Nanobody Mutations at the Surface of a Sel1 Repeat Protein

The starting design was a 125-residue nanobody modelled against the largely helical surface of a Sel1 repeat family protein from Oceanospirillales. All structures and binding effects described here were inferred by computation, not observed in experiments.

Target sequence: MKYLLILLITLFFPTVSFGETKESMCLSYVAITGNIKKAHEYQPCLDASDLGIGSAQYSVGMSYGYAGKNDLEERYYRLAANNSNIAAYLSLGHVLRENSPWKAIYWYQRYAATKADGYGYAAILISNLFSELGDASQAEYWLEVCKLSPYKGCTNAYNKKL

Starting nanobody sequence: QVQLVESGGGSVQAGGSLRLSCAASGKTFSIYFMGWFRQAPGKEREGVAALYISSKKTYYADSVKGRFTVSLDNAKNTVYLQMNSLKPEDTALYYCAALLAHPYKRTPKGDYFYWGQGTQVTVSA

The predicted pose of the binder on its target:
């Protein structure tokens, strides 16, 4: 009887092709229905997230943010960031900045290092955080990083209460 | 923070083609995906096609697969919808939409979809 149970367990389907299908179903659902708010309740999004698919993990994270589940939002953004979803780097900066400003700086710096189109925006956010922390030298450095970018907002302090 | 401007709508006979354009401006680096929705008179708004900006992956409603193609000109922050083999059932007001990836602050009233004003597509038999 032990060997029969073991034999039945080994007949499970490989999940690699299911993972690509689950990602497509999740991303199609979000994009075509417009239902980002429900992504954390849509089983293909959860399945793709469990398989380590960063795009689905990010979508689930945003969905939890809409539901006011801030801890789950942050967790799914961390999962997505660990799977190289660069959108999650900036979002982690945003969710961490009030209560964990050093962690927010880390994630904003990770985003800026990708040289994504918004790196100047990340730089001014970093500059503002260093200014709030009383580090004028770092605040000036990151302001200069912003000014060397194409971003036009380098002269305005970012107001986190907007 | 993001503005969307559609163009390219018009009237065409069945079997014809049209190309819609949606130019994005403002904080365009925050756009997670851009897409097209449509609404015919008396019907609910429905998604048509979308493109995720970073991965370039595209998705289509079943009713338009093989006939419509969405594409991105990243330098112009412009998404196109090429509509071929048009049918009278494709007649609708077509809206460009964008979902932002990086909402600094979510509003209590809504999601972070940004919408254009729409462009009319009319397909006559």
């Amino acid at each position: 009887m032990k060997y029969l149970l073991i034999l039945l367990i080994t007949l499970f389907f490989p999940t690699v092709s299911f993972g690509e299908t689950k990602e497509s179903m999740c991303l199609s659902y979000v994009a075509i229905t417009g239902n980002i708010k429900k992504a954390h309740e849509y089983q293909p999004c959860l399945d793709a997230s469990d398989l380590g698919i960063g795009s689905a993990q990010y979508s689930v994270g945003m969905s939890y943010g809409y539901a006011g589940k801030n801890d789950l939002e942050e967790r799914y953004y961390r999962l997505a960031a660990n799977n190289s979803n660069i959108a999650a780097y900036l979002s982690l900066g945003h969710v961490l900045r009030e209560n964990s400003p050093w962690k927010a700086i880390y994630w904003y710096q990770r985003y800026a290092a990708t040289k994504a189109d918004g790196y100047g925006y990340a730089a001014i956010l970093i500059s503002n955080l260093f200014s709030e922390l009383g580090d004028a030298s770092q605040a000036e450095y990151w302001l200069e990083v912003c000014k060397l970018s194409p971003y036009k907002g380098c002269t305005n302090a970012y107001n986190k209460k907007l | 923070q993001v503005q969307l401007v559609e163009s390219g709508g018009g009237s065409v006979q069945a079997g014809g083609s049209l190309r819609l354009s949606c130019a994005a401006s403002g904080k365009t680096f925050s756009i997670y995906f851009m897409g097209w929705f449509r609404q015919a008179p008396g019907k609910e708004r429905e998604g048509v096609a979308a493109l995720y900006i970073s991965s370039k992956k595209t998705y289509y409603a079943d009713s338009v697969k093989g006939r419509f193609t969405v594409s991105l000109d990243n330098a112009k922050n412009t998404v196109y919808l090429q509509m071929n083999s048009l049918k009278p059932e494709d007649t609708a007001l077509y809206y460009c939409a964008a979902l932002l990836a990086h909402p600094y602050k979510r509003t209590p009233k809504g999601d972070y979809f940004y919408w254009g004003q729409g462009t009319q597509v009319t397909v006559s038999a």

Residues are numbered sequentially along each chain, not by an antibody convention. The nanobody's CDR2, Phe33 and nearby framework covered the target stretch from Glu23 to Gly34. In CDR1, Tyr32 lay against target Tyr58, and Phe29 reached target Tyr121 and Tyr151. CDR3 spanned target residues including Ile36, Met62, Leu90 and His94. Each mutant was built from the running best, initially this design, and compared with it.

1. With Y32Q+F33D+Y52A, predicted affinity fell sharply. Gln32 still met target Tyr58, but Asp33 put a charge against nonpolar target Leu27 and Ala31, and Ala52 gave up the tyrosine's hydrogen bond to the Leu27 backbone. The nanobody shifted, losing the backbone hydrogen bond between its Gly47 and target Ile32. Removing so much aromatic surface probably undermined the fit, although no single mutation could be blamed.

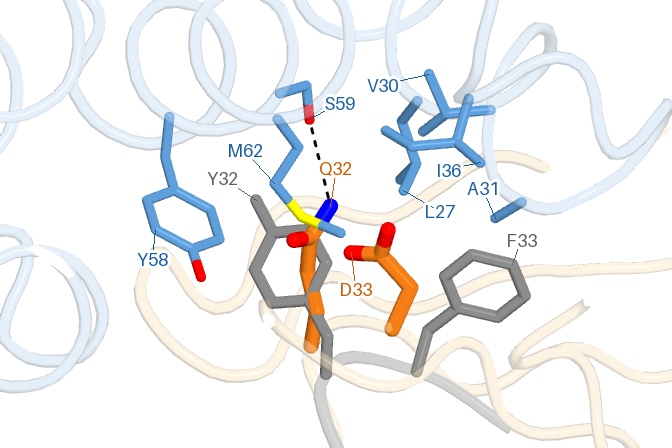
Y32Q and F33D near target Leu27, Ala31 and Tyr58, with old side chains in gray, new ones in orange and target residues in blue. Here and below, any dashes link polar atoms that lie close in one sampled model; the description keeps to bonds found in a majority of the models.

2. F29M+Y52F was predicted to be tolerated, with no clear gain. Met29 stayed on target Gly118 and Tyr121 but no longer reached Asp117 or Tyr151. Phe52 lacked the hydroxyl for a hydrogen bond yet still covered target Leu27 and Ala31, suggesting that nonpolar bulk mattered more here than the bond.

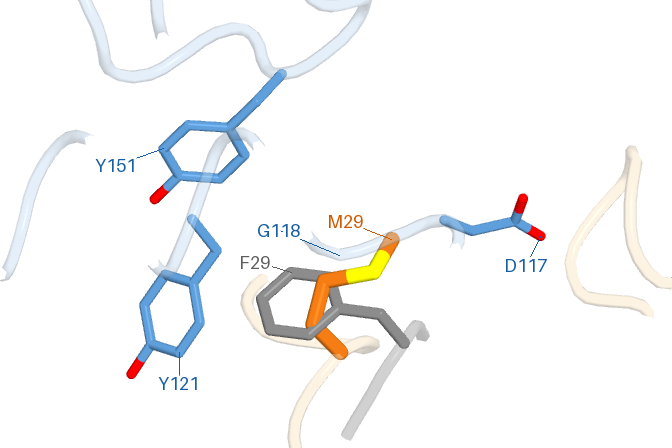
F29M beside target Asp117, Gly118, Tyr121 and Tyr151.

3. The Y112P mutant was expected to be a stronger binder and became the running best. In CDR3, Tyr112 had only grazed target Tyr66, whereas the compact proline settled against both Ile36 and Tyr66. The backbone of nanobody Gly110 also gained a hydrogen bond to target Lys37. A smaller residue may have let this part of the loop sit closer.

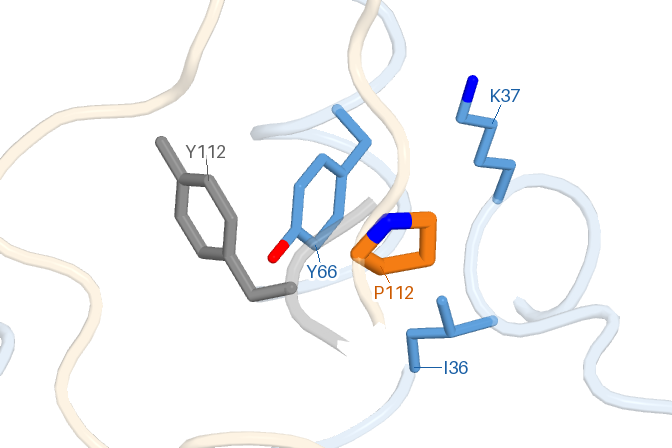
Y112P with target Ile36, Lys37 and Tyr66.

4. A101P+H102R left predicted affinity about level, and the running best stood. Proline has no backbone NH, and position 101 traded its backbone hydrogen bond to target Tyr58 for contact with Met62. Arg102 left the histidine's place on target His94 to form hydrogen bonds with Gly65, Tyr66 and Asn70 and a salt bridge with Glu73. Losses elsewhere, including the bond from nanobody Gly110 to target Lys37, may have offset these gains.

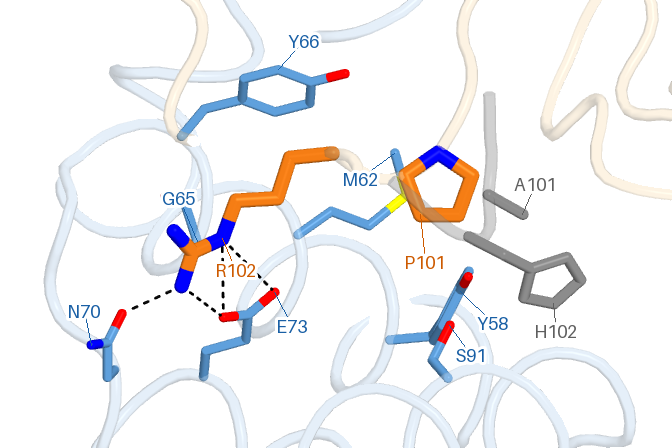
A101P and H102R near target Tyr58, Met62, Tyr66 and Glu73, with the old binder laid onto the new pose.

5. K57D was predicted to be neutral and was not retained. In CDR2, Lys57 had formed a salt bridge with target Glu23, while the aspartate found no lasting partner. Since even charge reversal made little difference, that bridge probably contributed little, as is common for ion pairs exposed to water.

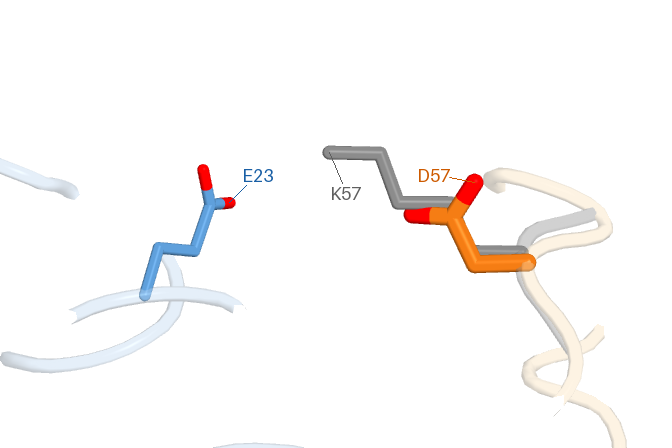
K57D beside target Glu23.

6. A50D+Y59D was predicted to be severely damaging. Ala50 had rested on target Ala31, and Tyr59 had covered target Ser24, Leu27, Ser28 and Ile32. The mutant could not be placed reliably, so its contacts were unknown. A likely explanation was the cost of stripping water from carboxylates against a largely nonpolar patch.

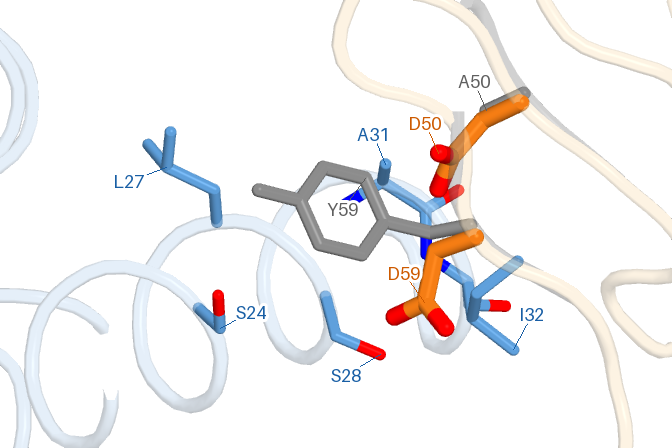
A50D and Y59D near target Leu27, Ala31 and Ile32, with the mutant laid onto the earlier design's pose.

7. The Y32P+Y52K+A101D mutant was expected to be a much weaker binder. Its position on the target was also uncertain. It removed the Tyr32 ring from target Tyr58 and Met62, and introduced charges where Tyr52 had covered target Leu27 and Ala31 and where Ala101 had met target Tyr58. Any of these changes could have been costly.

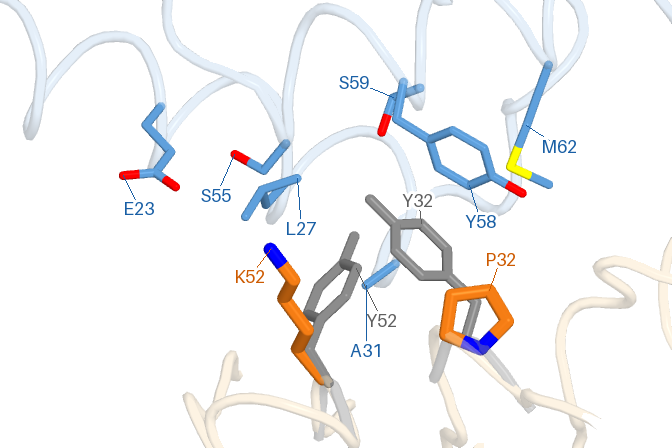
Y32P and Y52K near target Leu27, Ala31, Tyr58 and Met62, with the mutant laid onto the earlier design's pose.

8. Predicted affinity dropped steeply with Y32P+Y59H. Pro32 still touched target Tyr58 but lost Met62 and the tyrosine's hydrogen bonds to Ser55 and Ser59. His59 kept much of the old packing and formed a hydrogen bond with target Ser28. The contacts made proline the likelier cause, perhaps also through strain on CDR1, but the mutations were not tested separately.

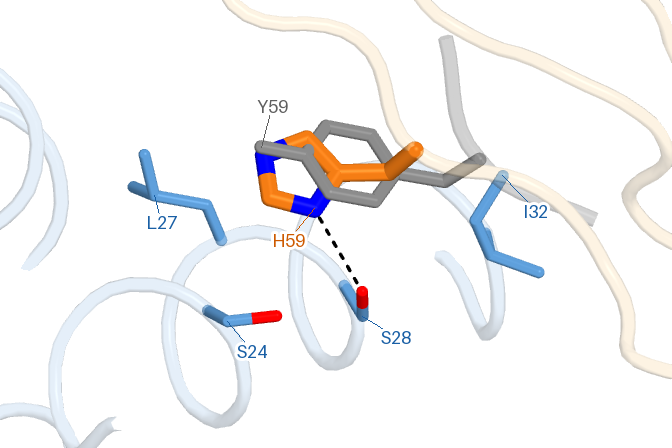
Y59H against target Ser24, Leu27, Ser28 and Ile32.

9. A101I+Y104R was predicted to be advantageous, and both mutations joined Y112P in the running best. Ile101 kept the alanine's backbone hydrogen bond to target Tyr58, added one to Ser91, and extended its branched side chain onto Ala87 and Leu90. Nanobody Pro103 also came onto target Met62 and Tyr66. Tyr104 had by now been only skimming target His94, and Arg104 made no persistent contact, so the added nonpolar packing was the more plausible source of the gain.

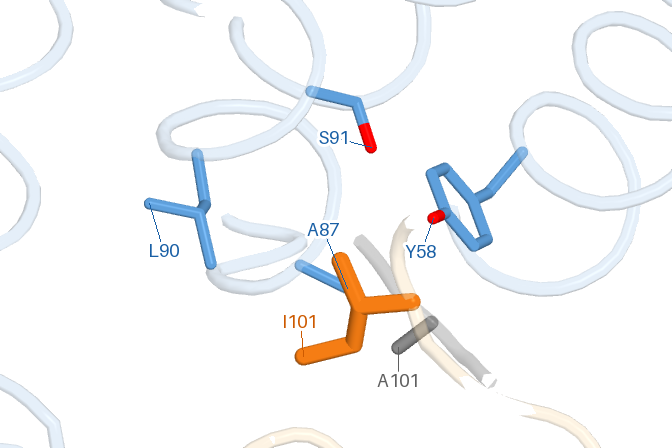
A101I among target Tyr58, Ala87, Leu90 and Ser91.

10. F33N+K57R+I101P lowered predicted affinity and was set aside. Arg57 preserved the salt bridge to target Glu23, but polar Asn33 scarcely reached target Val30 and Ala31, which the phenylalanine had covered. Pro101 lost the isoleucine's backbone hydrogen bonds and its hold on target Ala87 and Leu90. Proline had been tolerated in mutant 4, but there it replaced alanine, with less packing to lose, and came with Arg102.

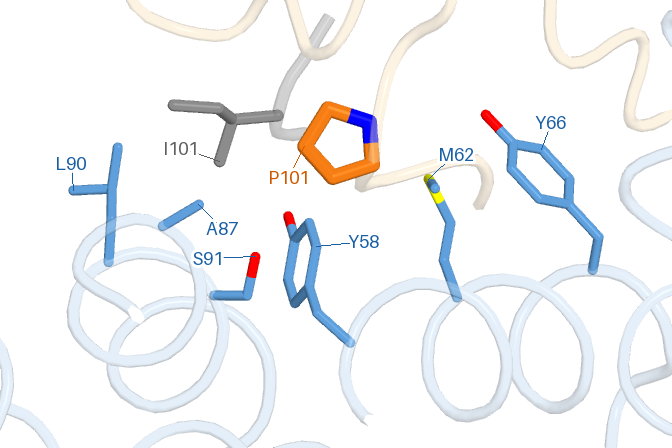
I101P near target Tyr58, Met62, Ala87, Leu90 and Ser91.

11. For Y52L+R106H+K109D, predicted affinity hardly moved, and the running best was kept. Leu52 only brushed target Leu27, where the tyrosine had packed and formed a hydrogen bond. His106 lost the arginine's salt bridge to target Glu73, and Asp109 lost the lysine's faint contact with target Lys37. Nanobody Phe33 now reached Leu27 and may have compensated in part.

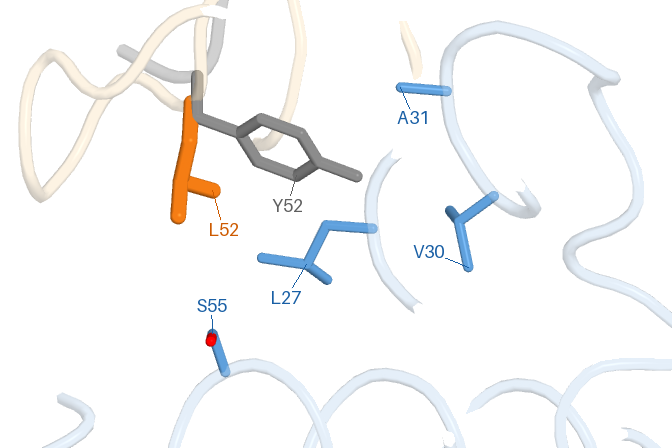
Y52L near target Leu27, Val30, Ala31 and Ser55.

12. Y59T+F113S was predicted to be tolerated but offered no advantage. Thr59 lost target Ser24 while holding Leu27, Ser28 and Ile32, so a ring appeared unnecessary there. Ser113 abandoned the phenylalanine's contact with target Gly34, which suggested that this contact was also dispensable.

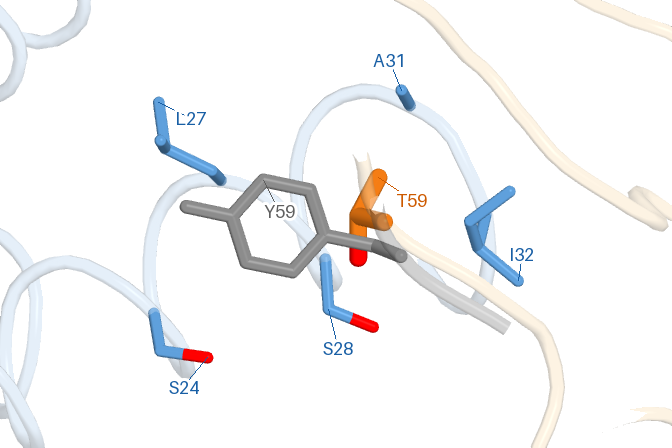
Y59T with target Ser24, Leu27, Ser28 and Ile32.

13. The H102R+P112D mutant was expected to bind about as well as the running best, and did not replace it. This time Arg102 merely grazed target His94, where the histidine had packed, and formed none of the bonds seen in mutant 4. Asp112 exchanged the proline's packing on target Ile36, Lys37 and Tyr66 for a hydrogen bond to Tyr66. Position 112 thus seemed to accept different small residues able to engage that tyrosine.

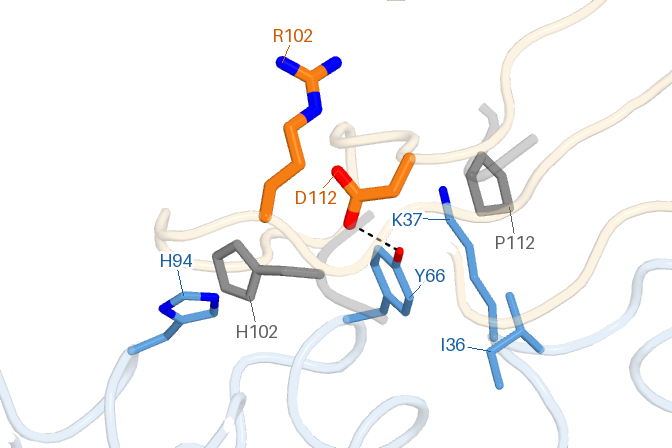
H102R and P112D near target Ile36, Lys37, Tyr66 and His94.

14. Y59L brought no appreciable change in predicted affinity and was not carried forward. Like threonine, leucine kept contact with target Leu27, Ser28 and Ile32 while losing Ser24. As a single mutation, it indicated more directly that an aliphatic side chain could substitute for the tyrosine.

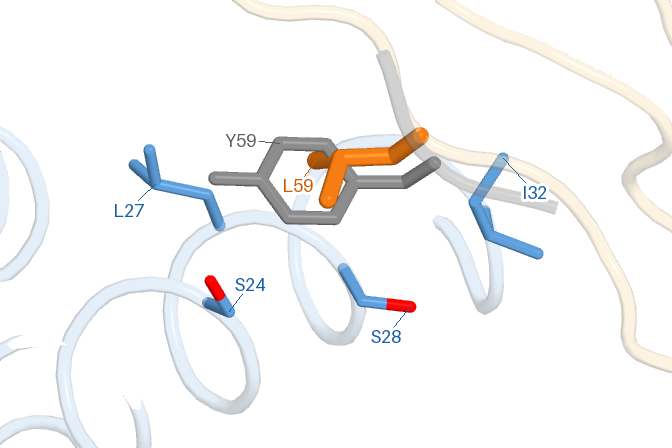
Y59L against target Ser24, Leu27, Ser28 and Ile32.

15. With Y32W+F33M, predicted affinity held steady, as did the running best. Trp32 maintained aromatic packing on target Tyr58 and Met62, touching Ser59 in place of Ala87. Met33 lost target Val30 but stayed on Ala31. Unlike the earlier substitutions at these positions, both preserved a large hydrophobic surface, which may explain their tolerance.

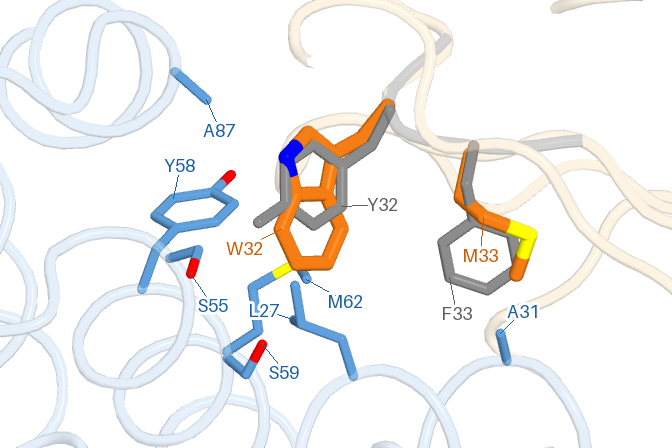
Y32W and F33M near target Ala31, Tyr58, Ser59 and Met62.

16. F33L+Y59F+I101Y was predicted to be neither advantageous nor damaging, and was not adopted. Leu33 covered target Val30 and Ala31 as phenylalanine had, and Phe59 added Ala31 to the tyrosine's contacts. Tyr101 remained on target Ala87 and Leu90, keeping the backbone hydrogen bond to Ser91 but not to Tyr58. These nonpolar patches apparently accepted several side-chain shapes.

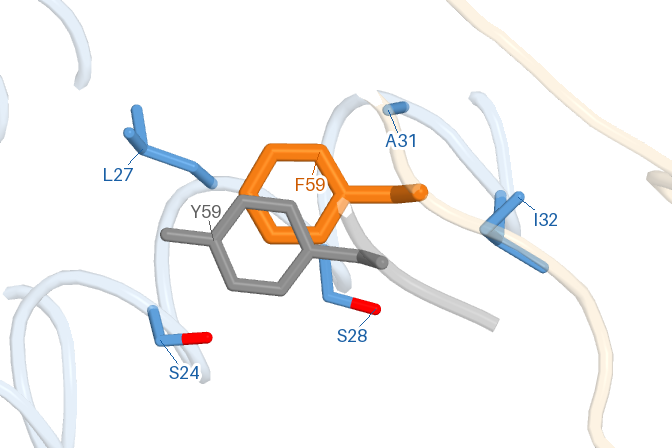
Y59F with target Leu27, Ser28, Ala31 and Ile32.

17. Predicted affinity rose with S30L+H102P+G110D, which became the running best. Ser30 had lacked a stable contact, whereas Leu30 joined nanobody Phe29 on target Tyr121. Pro102 left the histidine's site on target His94 and took over Met62 and Tyr66 from nanobody Pro103. Asp110 kept the glycine's backbone hydrogen bond to target Lys37. Nanobody Arg104 now lay on target His94 and Arg97, despite sharing the latter's positive charge. New nonpolar packing may have driven the gain, but no mutation was isolated.

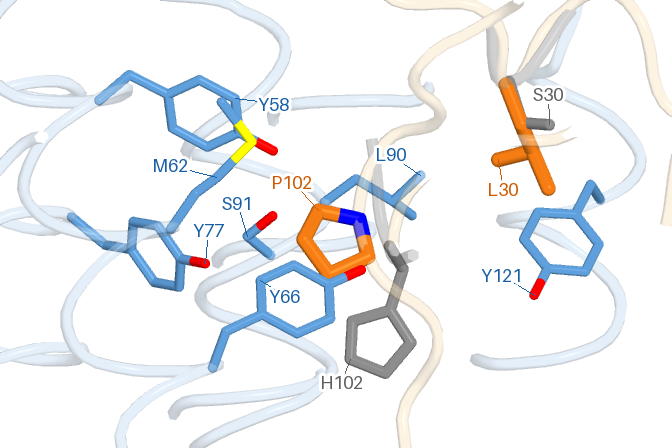
S30L and H102P near target Met62, Tyr66 and Tyr121.

Mutant 17 was the best design overall, carrying S30L+A101I+H102P+Y104R+G110D+Y112P. It was expected to be a much stronger binder than the starting nanobody, and its interface was modelled with confidence.

Final nanobody sequence: QVQLVESGGGSVQAGGSLRLSCAASGKTFLIYFMGWFRQAPGKEREGVAALYISSKKTYYADSVKGRFTVSLDNAKNTVYLQMNSLKPEDTALYYCAALLIPPRKRTPKDDPFYWGQGTQVTVSA

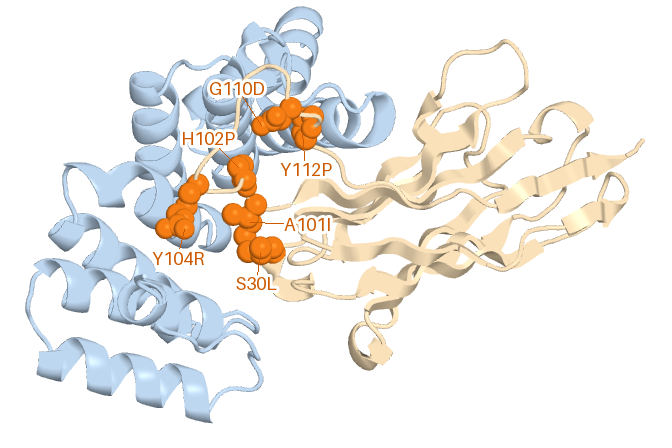
The whole final complex, with the target in pale blue, the nanobody in pale orange and side chains that differ from the start as orange spheres.

For this target, the predictions favored broad nonpolar coverage. Target Leu27, Val30, Ala31 and Ile32 were well served by a small nanobody residue at 50, hydrophobic residues at 33 and 52, and tyrosine, phenylalanine, leucine or threonine at 59. Target Tyr58 and Met62 suited an aromatic residue at 32, and target Ala87 and Leu90 suited isoleucine or tyrosine at 101. A compact residue at 112 beside target Tyr66 was favored, with proline giving the only gain traced to one mutation. Leucine at 30 on target Tyr121 and proline at 102 on target Met62 and Tyr66 belonged to a favorable combination. The salt bridges to target Glu23 and Glu73 appeared optional. The predictions argued against charges at nanobody positions 33, 50, 52, 59 and 101, shrinking or polar replacements of the rings at 32 and 33, and alanine at 52, although all of that evidence came from combined mutations.